# Reading a minibinder interface, one mutation at a time

The target is the abasic site processing protein from Verrucomicrobiota: MCGRYTWKATHGKKFKKLVKEPEEPPPPSYNRAPGQAHPTISSSSGSVQWQNRHWGNTKSESSSQVFFPINARSETVHEKPIFKDSFFQHRCLIPADGWFEWQVIEGQKYPHHIFSELDETFAFAGIGKTIHQQGSTRNVFSILTRSAPSNLLHIHHRAPVALTETQWEQWLDDKQDENSLLKIMQSTQPAWTVYQVSSRINSTRNNDPDVLIAGKGKQSLLF

The starting design is a 64-residue minibinder: GAKFYKDKDGEVYVHLENGIVIEVDANLHKKSEAEKEDKYNYLSAVFGMTREDFNELIDFLRSQ

This is the structural model for those sequences.
């Protein structure tokens, strides 16, 4: 279940064929967590744009009908009542450099960073929702998940659905049919590579490049 | 503490104290002790679920 990710290049140049660069890019983050606002790409009335969305619903104060989970299983998203309207009407892209997963061995927690081995540009497949809270609105998102590939199964059995450049317009297109969307979510994923990082990633307060340093004798110098 | 909700379709959601909402297996309480322990360790690692909250989740599932 994807619960932490990295997106550093918030100027958005990797997405320039899809959407204009944002006028005021948000700060980069190495440790993006649920309940925070993050940059997403969505379509509104045929116009593709950057939109900040909260990851999940941070305050479901009185009714289960207004909450939004942080992940949705791509296998069933089209039929679950909580997700189906979002899937058919409010798809988005979540730009990312990679994500984190925690391997559990004998009660101990070992965080890992997962990223594209071939440095492919991708975004996670997302679904959005507008939630009304006390006369105001909040835009939220959930990340779609699928079965993890075999080289990640020793860490966790789920992975986020990643979409590459040839799929972004189709994913955002309001006129796409269900079968086409299902095929997109089942498409070939980037080749993932994985390494253990230090426990610094466990605290959401640690948002510096050092969260990517290898935990067992490897050091990655990023930015 | 965490709060728990089961919808009309039998899906179970955990509402963590920080406002994060996750879906959990409605049959988690029927899994082996090893499987339940693995799930606890994962939820604790990723979302900070306490042992107390997890035990309450199991009790909630049994009561449904």
């Amino acid at each position: 279940m994807c619960g932490r990710y990295t997106w550093k290049a918030t100027h958005g140049k990797k997405f320039k064929k899809l959407v204009k660069e944002p006028e005021e890019p948000p700060p980069p983050s190495y440790n993006r967590a649920p309940g925070q606002a993050h940059p997403t790409i969505s379509s509104s009335s045929g116009s593709v744009q950057w939109q900040n969305r909260h990851w999940g619903n941070t305050k479901s104060e009185s009714s289960s009908q207004v909450f939004f989970p942080i992940n949705a299983r791509s296998e069933t998203v089209h039929e679950k009542p909580i997700f189906k309207d979002s899937f058919f009407q409010h798809r988005c892209l979540i730009p990312a450099d990679g994500w984190f997963e925690w391997q559990v061995i004998e009660g101990q927690k070992y965080p890992h960073h997962i990223f594209s081995e071939l440095d492919e540009t991708f975004a996670f497949a997302g679904i959005g929702k507008t939630i009304h809270q006390q006369g105001s609105t909040r835009n939220v998102f959930s990340i779609l998940t699928r079965s993890a590939p075999s080289n990640l199964l020793h860490i966790h059995h789920r992975a986020p659905v990643a979409l590459t450049e040839t799929q972004w317009e189709q994913w955002l297109d309001d006129k796409q049919d269900e079968n086409s969307l299902l095929k997109i979510m089942q498409s070939t994923q980037p080749a993932w590579t994985v390494y253990q990082v230090s426990s610094r990633i466990n605290s959401t307060r640690n948002n510096d490049p050092d969260v990517l340093i290898a935990g067992k004798g490897k050091q990655s110098l990023l930015f | 503490g965490a709060k728990f909700y089961k919808d009309k379709d039998g899906e179970v959601y955990v509402h963590l104290e920080n406002g994060i909402v996750i879906e959990v297996d409605a049959n988690l309480h029927k899994k082996s002790e090893a499987e339940k322990e693995d799930k606890y360790n994962y939820l604790s690692a990723v979302f900070g679920m306490t042992r107390e909250d997890f035990n309450e989740l199991i009790d909630f599932l049994r009561s449904q």

The binder's strands lie against target Pro34, Phe67, Pro69 and Ile70, with the target's basic Arg73 and Lys80 nearby. A binder helix faces target Met1, Glu101, Trp102, Val104, Lys109 and His156. All structures and outcomes here are computed predictions, with no binding experiments behind them.

Each step makes one mutation in the template, meaning the best design so far.

Step 1. Q: Binder Val21 rests against target Phe67 and Pro69 and shares a backbone hydrogen bond with Ile70. Is Val21→Phe expected to bind less well than the template? A: Yes, far weaker binding is predicted. No reliable bound arrangement emerges. The ring is probably too bulky for a spot where the two backbones must meet.

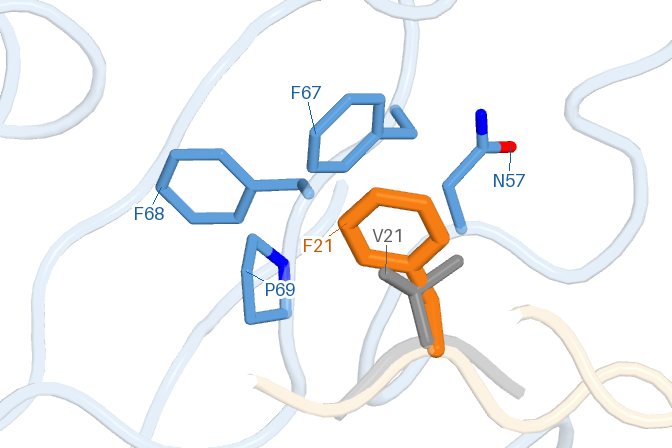
Val21→Phe laid onto the template's pose, with the old side chain gray, the new one orange, and target Asn57, Phe67, Phe68 and Pro69 blue. These views use one predicted model apiece and draw its polar contacts as dashes; a bond that most other predictions lack is treated as absent in the text.

Step 2. Q: Binder His15, on the second strand, touches target Phe67. Does His15→Val represent an improvement? A: Yes, a predicted improvement, and it becomes the template. Valine keeps the Phe67 contact. Being nonpolar and comfortable in strands, it may suit both that ring and the binder's own sheet.

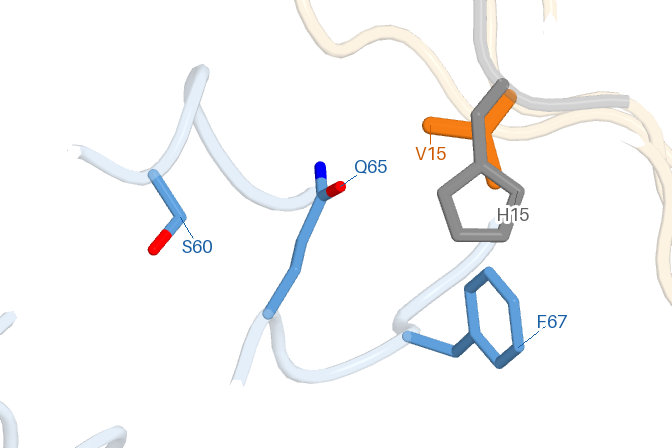
His15→Val with target Ser60, Gln65 and Phe67.

Step 3. Q: Binder Tyr13, on the same strand, leans on target Pro69. Would Tyr13→His hurt predicted binding? A: Yes, it's predicted to hurt badly. The binder's placement becomes uncertain. Aromatic rings pair well with proline, and the smaller, more polar histidine may cover it poorly.

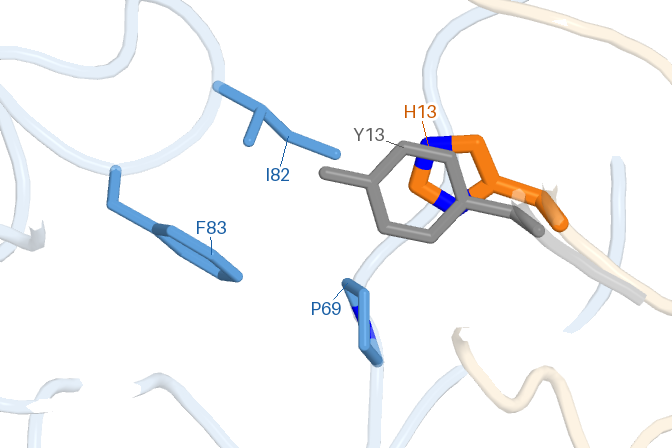
Tyr13→His with target Pro69, Ile82 and Phe83.

Step 4. Q: Asp9, in a binder loop, grazes target Lys80 and Pro81. Is Asp9→Asn expected to bind less well? A: Yes, weaker binding is predicted. Asparagine settles against Pro81, but losing the negative charge likely costs some attraction to Lys80.

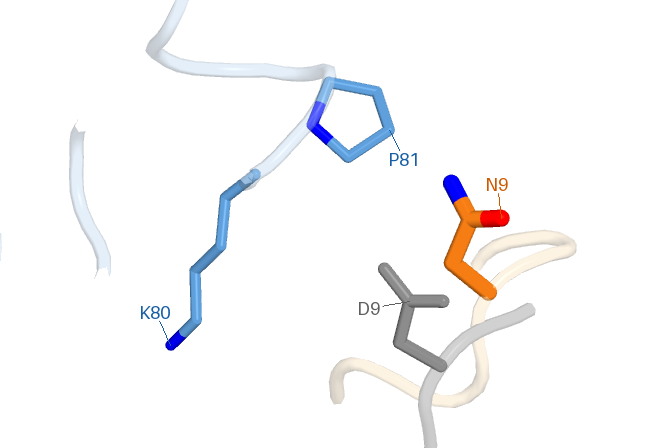
Asp9→Asn with target Lys80 and Pro81.

Step 5. Q: Binder loop residue Glu17 only brushes target Lys59. Is Glu17→Trp an improvement? A: No, a large predicted regression. No convincing complex forms in the model. Lost charge or added bulk could matter, though so faint a contact explains little.

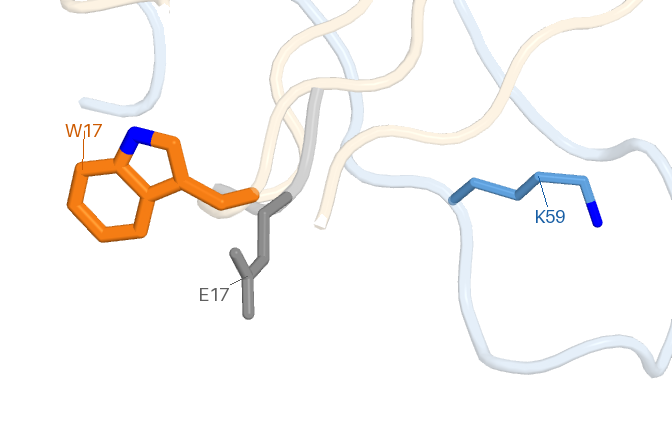
Glu17→Trp with target Lys59.

Step 6. Q: Ala45, in the binder helix, nestles against target Trp102 and Lys109. Would Ala45→Pro hurt how the modelled binder sticks? A: Yes, the predicted damage is severe. Proline keeps the Lys109 contact but loses Trp102. It cannot donate a backbone hydrogen bond, so it probably distorts the helix.

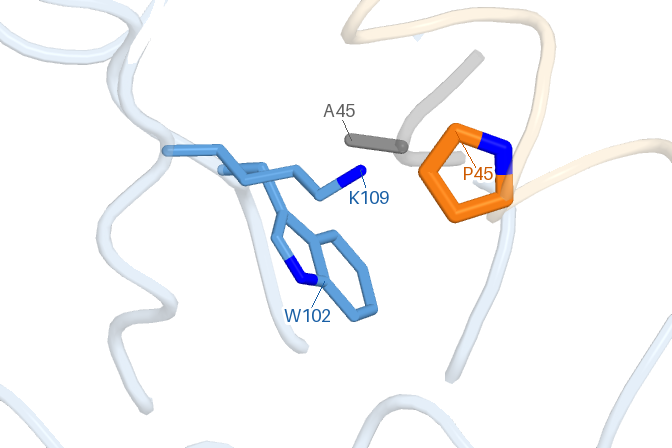
Ala45→Pro with target Trp102 and Lys109.

Step 7. Q: Binder Val21 still meets target Phe67, Pro69 and the Ile70 backbone. Would Val21→Tyr be expected to bind less well than the template? A: Yes, much weaker binding is predicted. As with phenylalanine, the binder cannot be placed with confidence, which suggests there is no room for an aromatic ring.

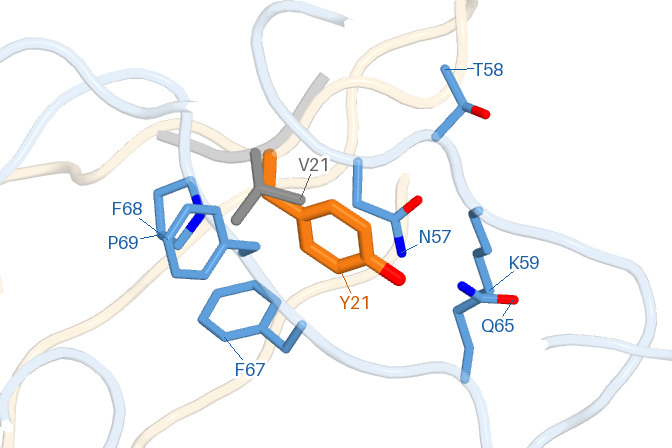
Val21→Tyr with nearby target residues, including Asn57, Lys59, Phe67 and Pro69.

Step 8. Q: Binder Ile20, on the third strand, sits against target Pro34. Does Ile20→Met improve computed binding? A: No, predicted binding falls sharply. The model finds no dependable pose. Both residues are hydrophobic, so isoleucine's branched, strand-friendly shape may be what counts.

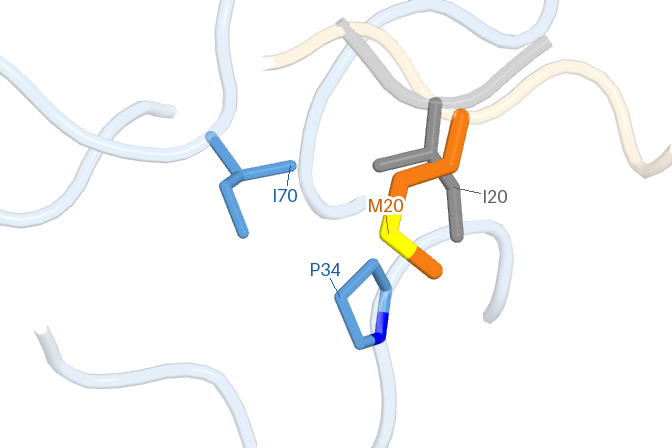
Ile20→Met with target Pro34 and Ile70.

Step 9. Q: Tyr42, in the binder helix, lies against target Glu101 and His156, hydrogen bonding to both and to the Met1 backbone. Would Tyr42→Glu hurt? A: Yes, it's predicted to hurt. Only the bond to Met1 survives. Glutamate lacks the ring's broad surface and may also be repelled by Glu101.

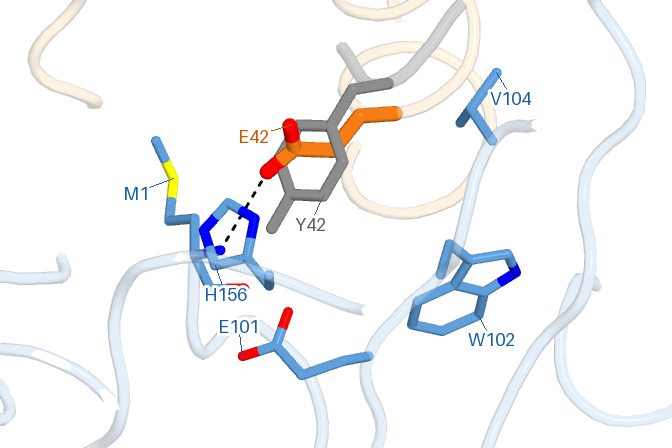
Tyr42→Glu with target Met1, Glu101, Trp102, Val104 and His156.

Step 10. Q: Binder Ser44, also in the helix, hydrogen bonds to target Lys109. Is Ser44→Ala expected to bind less well? A: Yes, far weaker binding is predicted. The bound geometry is no longer well defined. Losing the hydroxyl that engages Lys109 is a plausible cause, though it may not explain so large a drop.

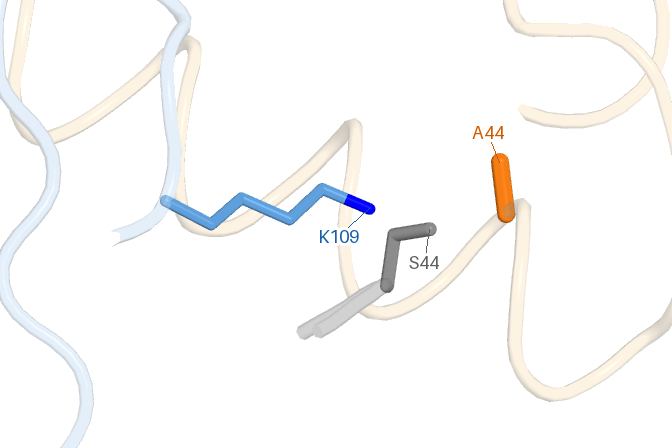
Ser44→Ala laid onto the template's pose, with target Lys109.

Step 11. Q: Binder loop residue Asn18 makes glancing contact with target Lys59. Does Asn18→Arg represent an improvement? A: No, predicted binding is about the same, and the template stays. Arginine skims target Asn57, Thr58 and Lys59, while binder Phe47 picks up target Gly3. These additions seem to bring little net benefit.

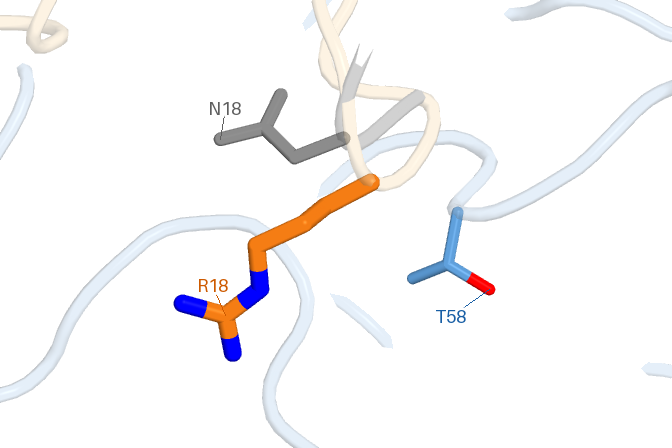
Asn18→Arg with target Thr58.

Step 12. Q: In the template carrying Val15, binder Val21 retains its contacts with target Phe67, Pro69 and Ile70. Would Val21→Phe hurt in this setting? A: Yes, it's again predicted to hurt greatly. There is still no trustworthy pose, so the change at position 15 apparently does not make room for the ring.

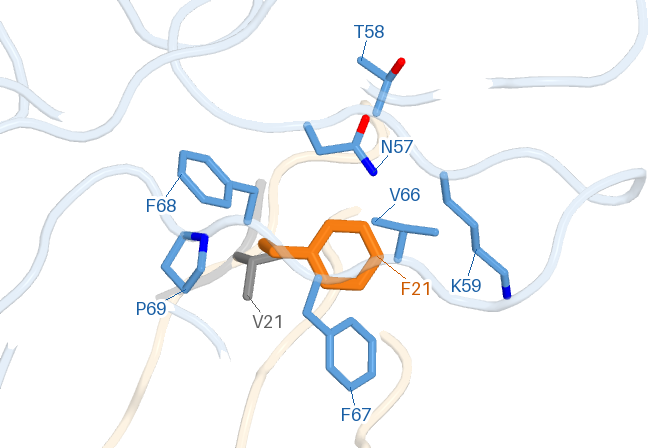
Val21→Phe with nearby target residues, including Asn57, Val66, Phe67 and Pro69.

Step 13. Q: Lys39, in the binder helix, has no consistent partner on the target. Would Lys39→Glu be expected to bind less well than the template? A: No, far better binding is predicted, and this becomes the template. Glutamate has no consistent partner either, so direct contacts don't explain the gain. The charge reversal might suit a site with several basic residues, or stabilize the binder itself.

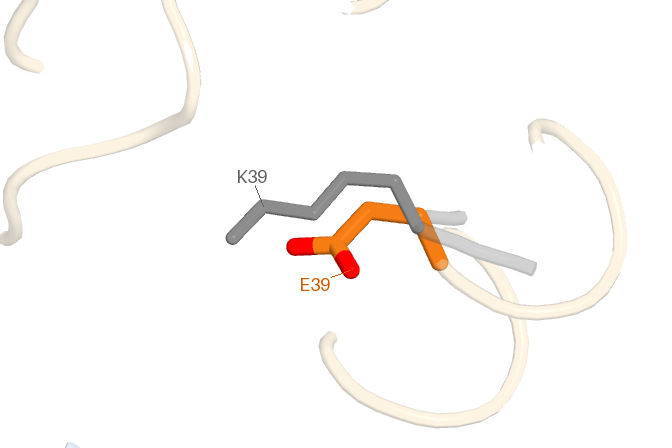
Lys39→Glu, with no target residue close enough to draw.

Step 14. Q: Binder Asp9 now forms a salt bridge with target Lys80. Is Asp9→His an improvement? A: No, a large predicted regression. Histidine meets target Pro81 instead, and the pose shifts. Binder Asp7 also loses its bridge to Lys80, while binder Glu23 and Asp38 lose their packing against target Arg73 and Val104, respectively. New contacts, from binder Glu11 and Glu23 to Lys80 and from binder Tyr13 to target Ile82, do not compensate. Together with step 4, this suggests that position 9 needs its negative charge.

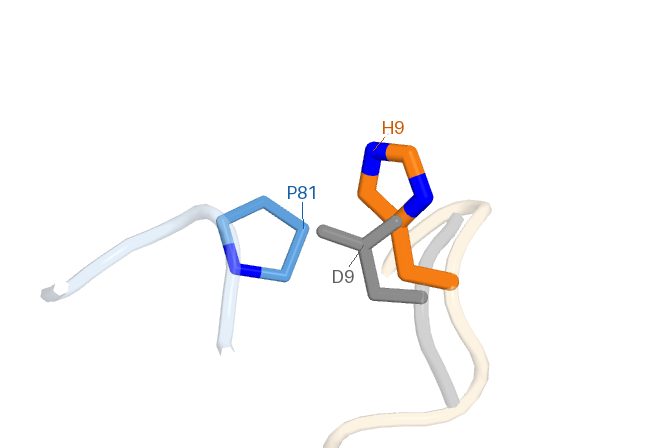
Asp9→His with target Pro81, the old binder laid onto the new pose.

Step 15. Q: Asn41, in the binder helix, touches target Val104, Gly107 and Lys109. Would Asn41→Val hurt predicted binding? A: No, it's actually predicted to help, and the mutation is kept. Valine has the same neighbors and probably offers Val104 a better nonpolar match. Elsewhere, binder Tyr42 gains a hydrogen bond to target His156, and binder Ile22 loses contact with target Met1.

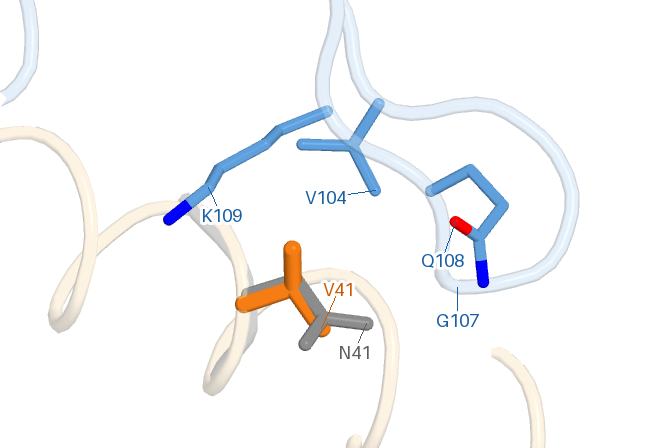
Asn41→Val with target Val104, Gly107, Gln108 and Lys109.

The best design combines His15→Val, Lys39→Glu and Asn41→Val. Its interface is modelled with confidence, and it is predicted to bind far better than the start.

Its sequence is: GAKFYKDKDGEVYVVLENGIVIEVDANLHKKSEAEKEDEYVYLSAVFGMTREDFNELIDFLRSQ

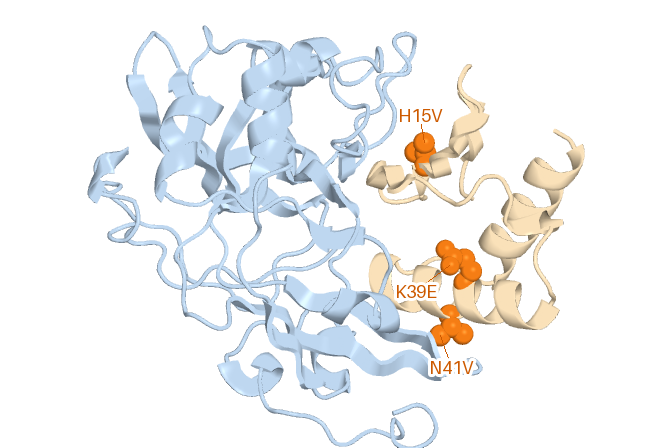
The final complex, with the target pale blue, the binder pale orange and the side chains that differ from the start as orange spheres.

What does this target want? On the binder's strands, the predictions favor compact, branched hydrophobic residues: Val15 and Val21 against target Phe67, and Ile20 against target Pro34. Binder Val21 also supplies the backbone bond to target Ile70, while aromatic binder Tyr13 covers target Pro69.

Along the binder's helix, they favor Val41 beside target Val104, Ser44's hydroxyl near target Lys109, and small Ala45 against target Trp102. Binder Tyr42 offers both a ring and hydrogen bonds where target Met1, Glu101 and His156 come together.

Acidic residues complete the modelled interface: binder Asp7, Asp9 and Glu11 pair with target Lys80, and binder Glu23 with target Arg73. Glutamate is also favored over lysine at binder position 39, despite having no steady contact.

The predictions argue against bulky aromatics at binder positions 17 and 21, histidine at 13, methionine at 20, glutamate at 42, alanine at 44, proline at 45, and removing the charge at 9.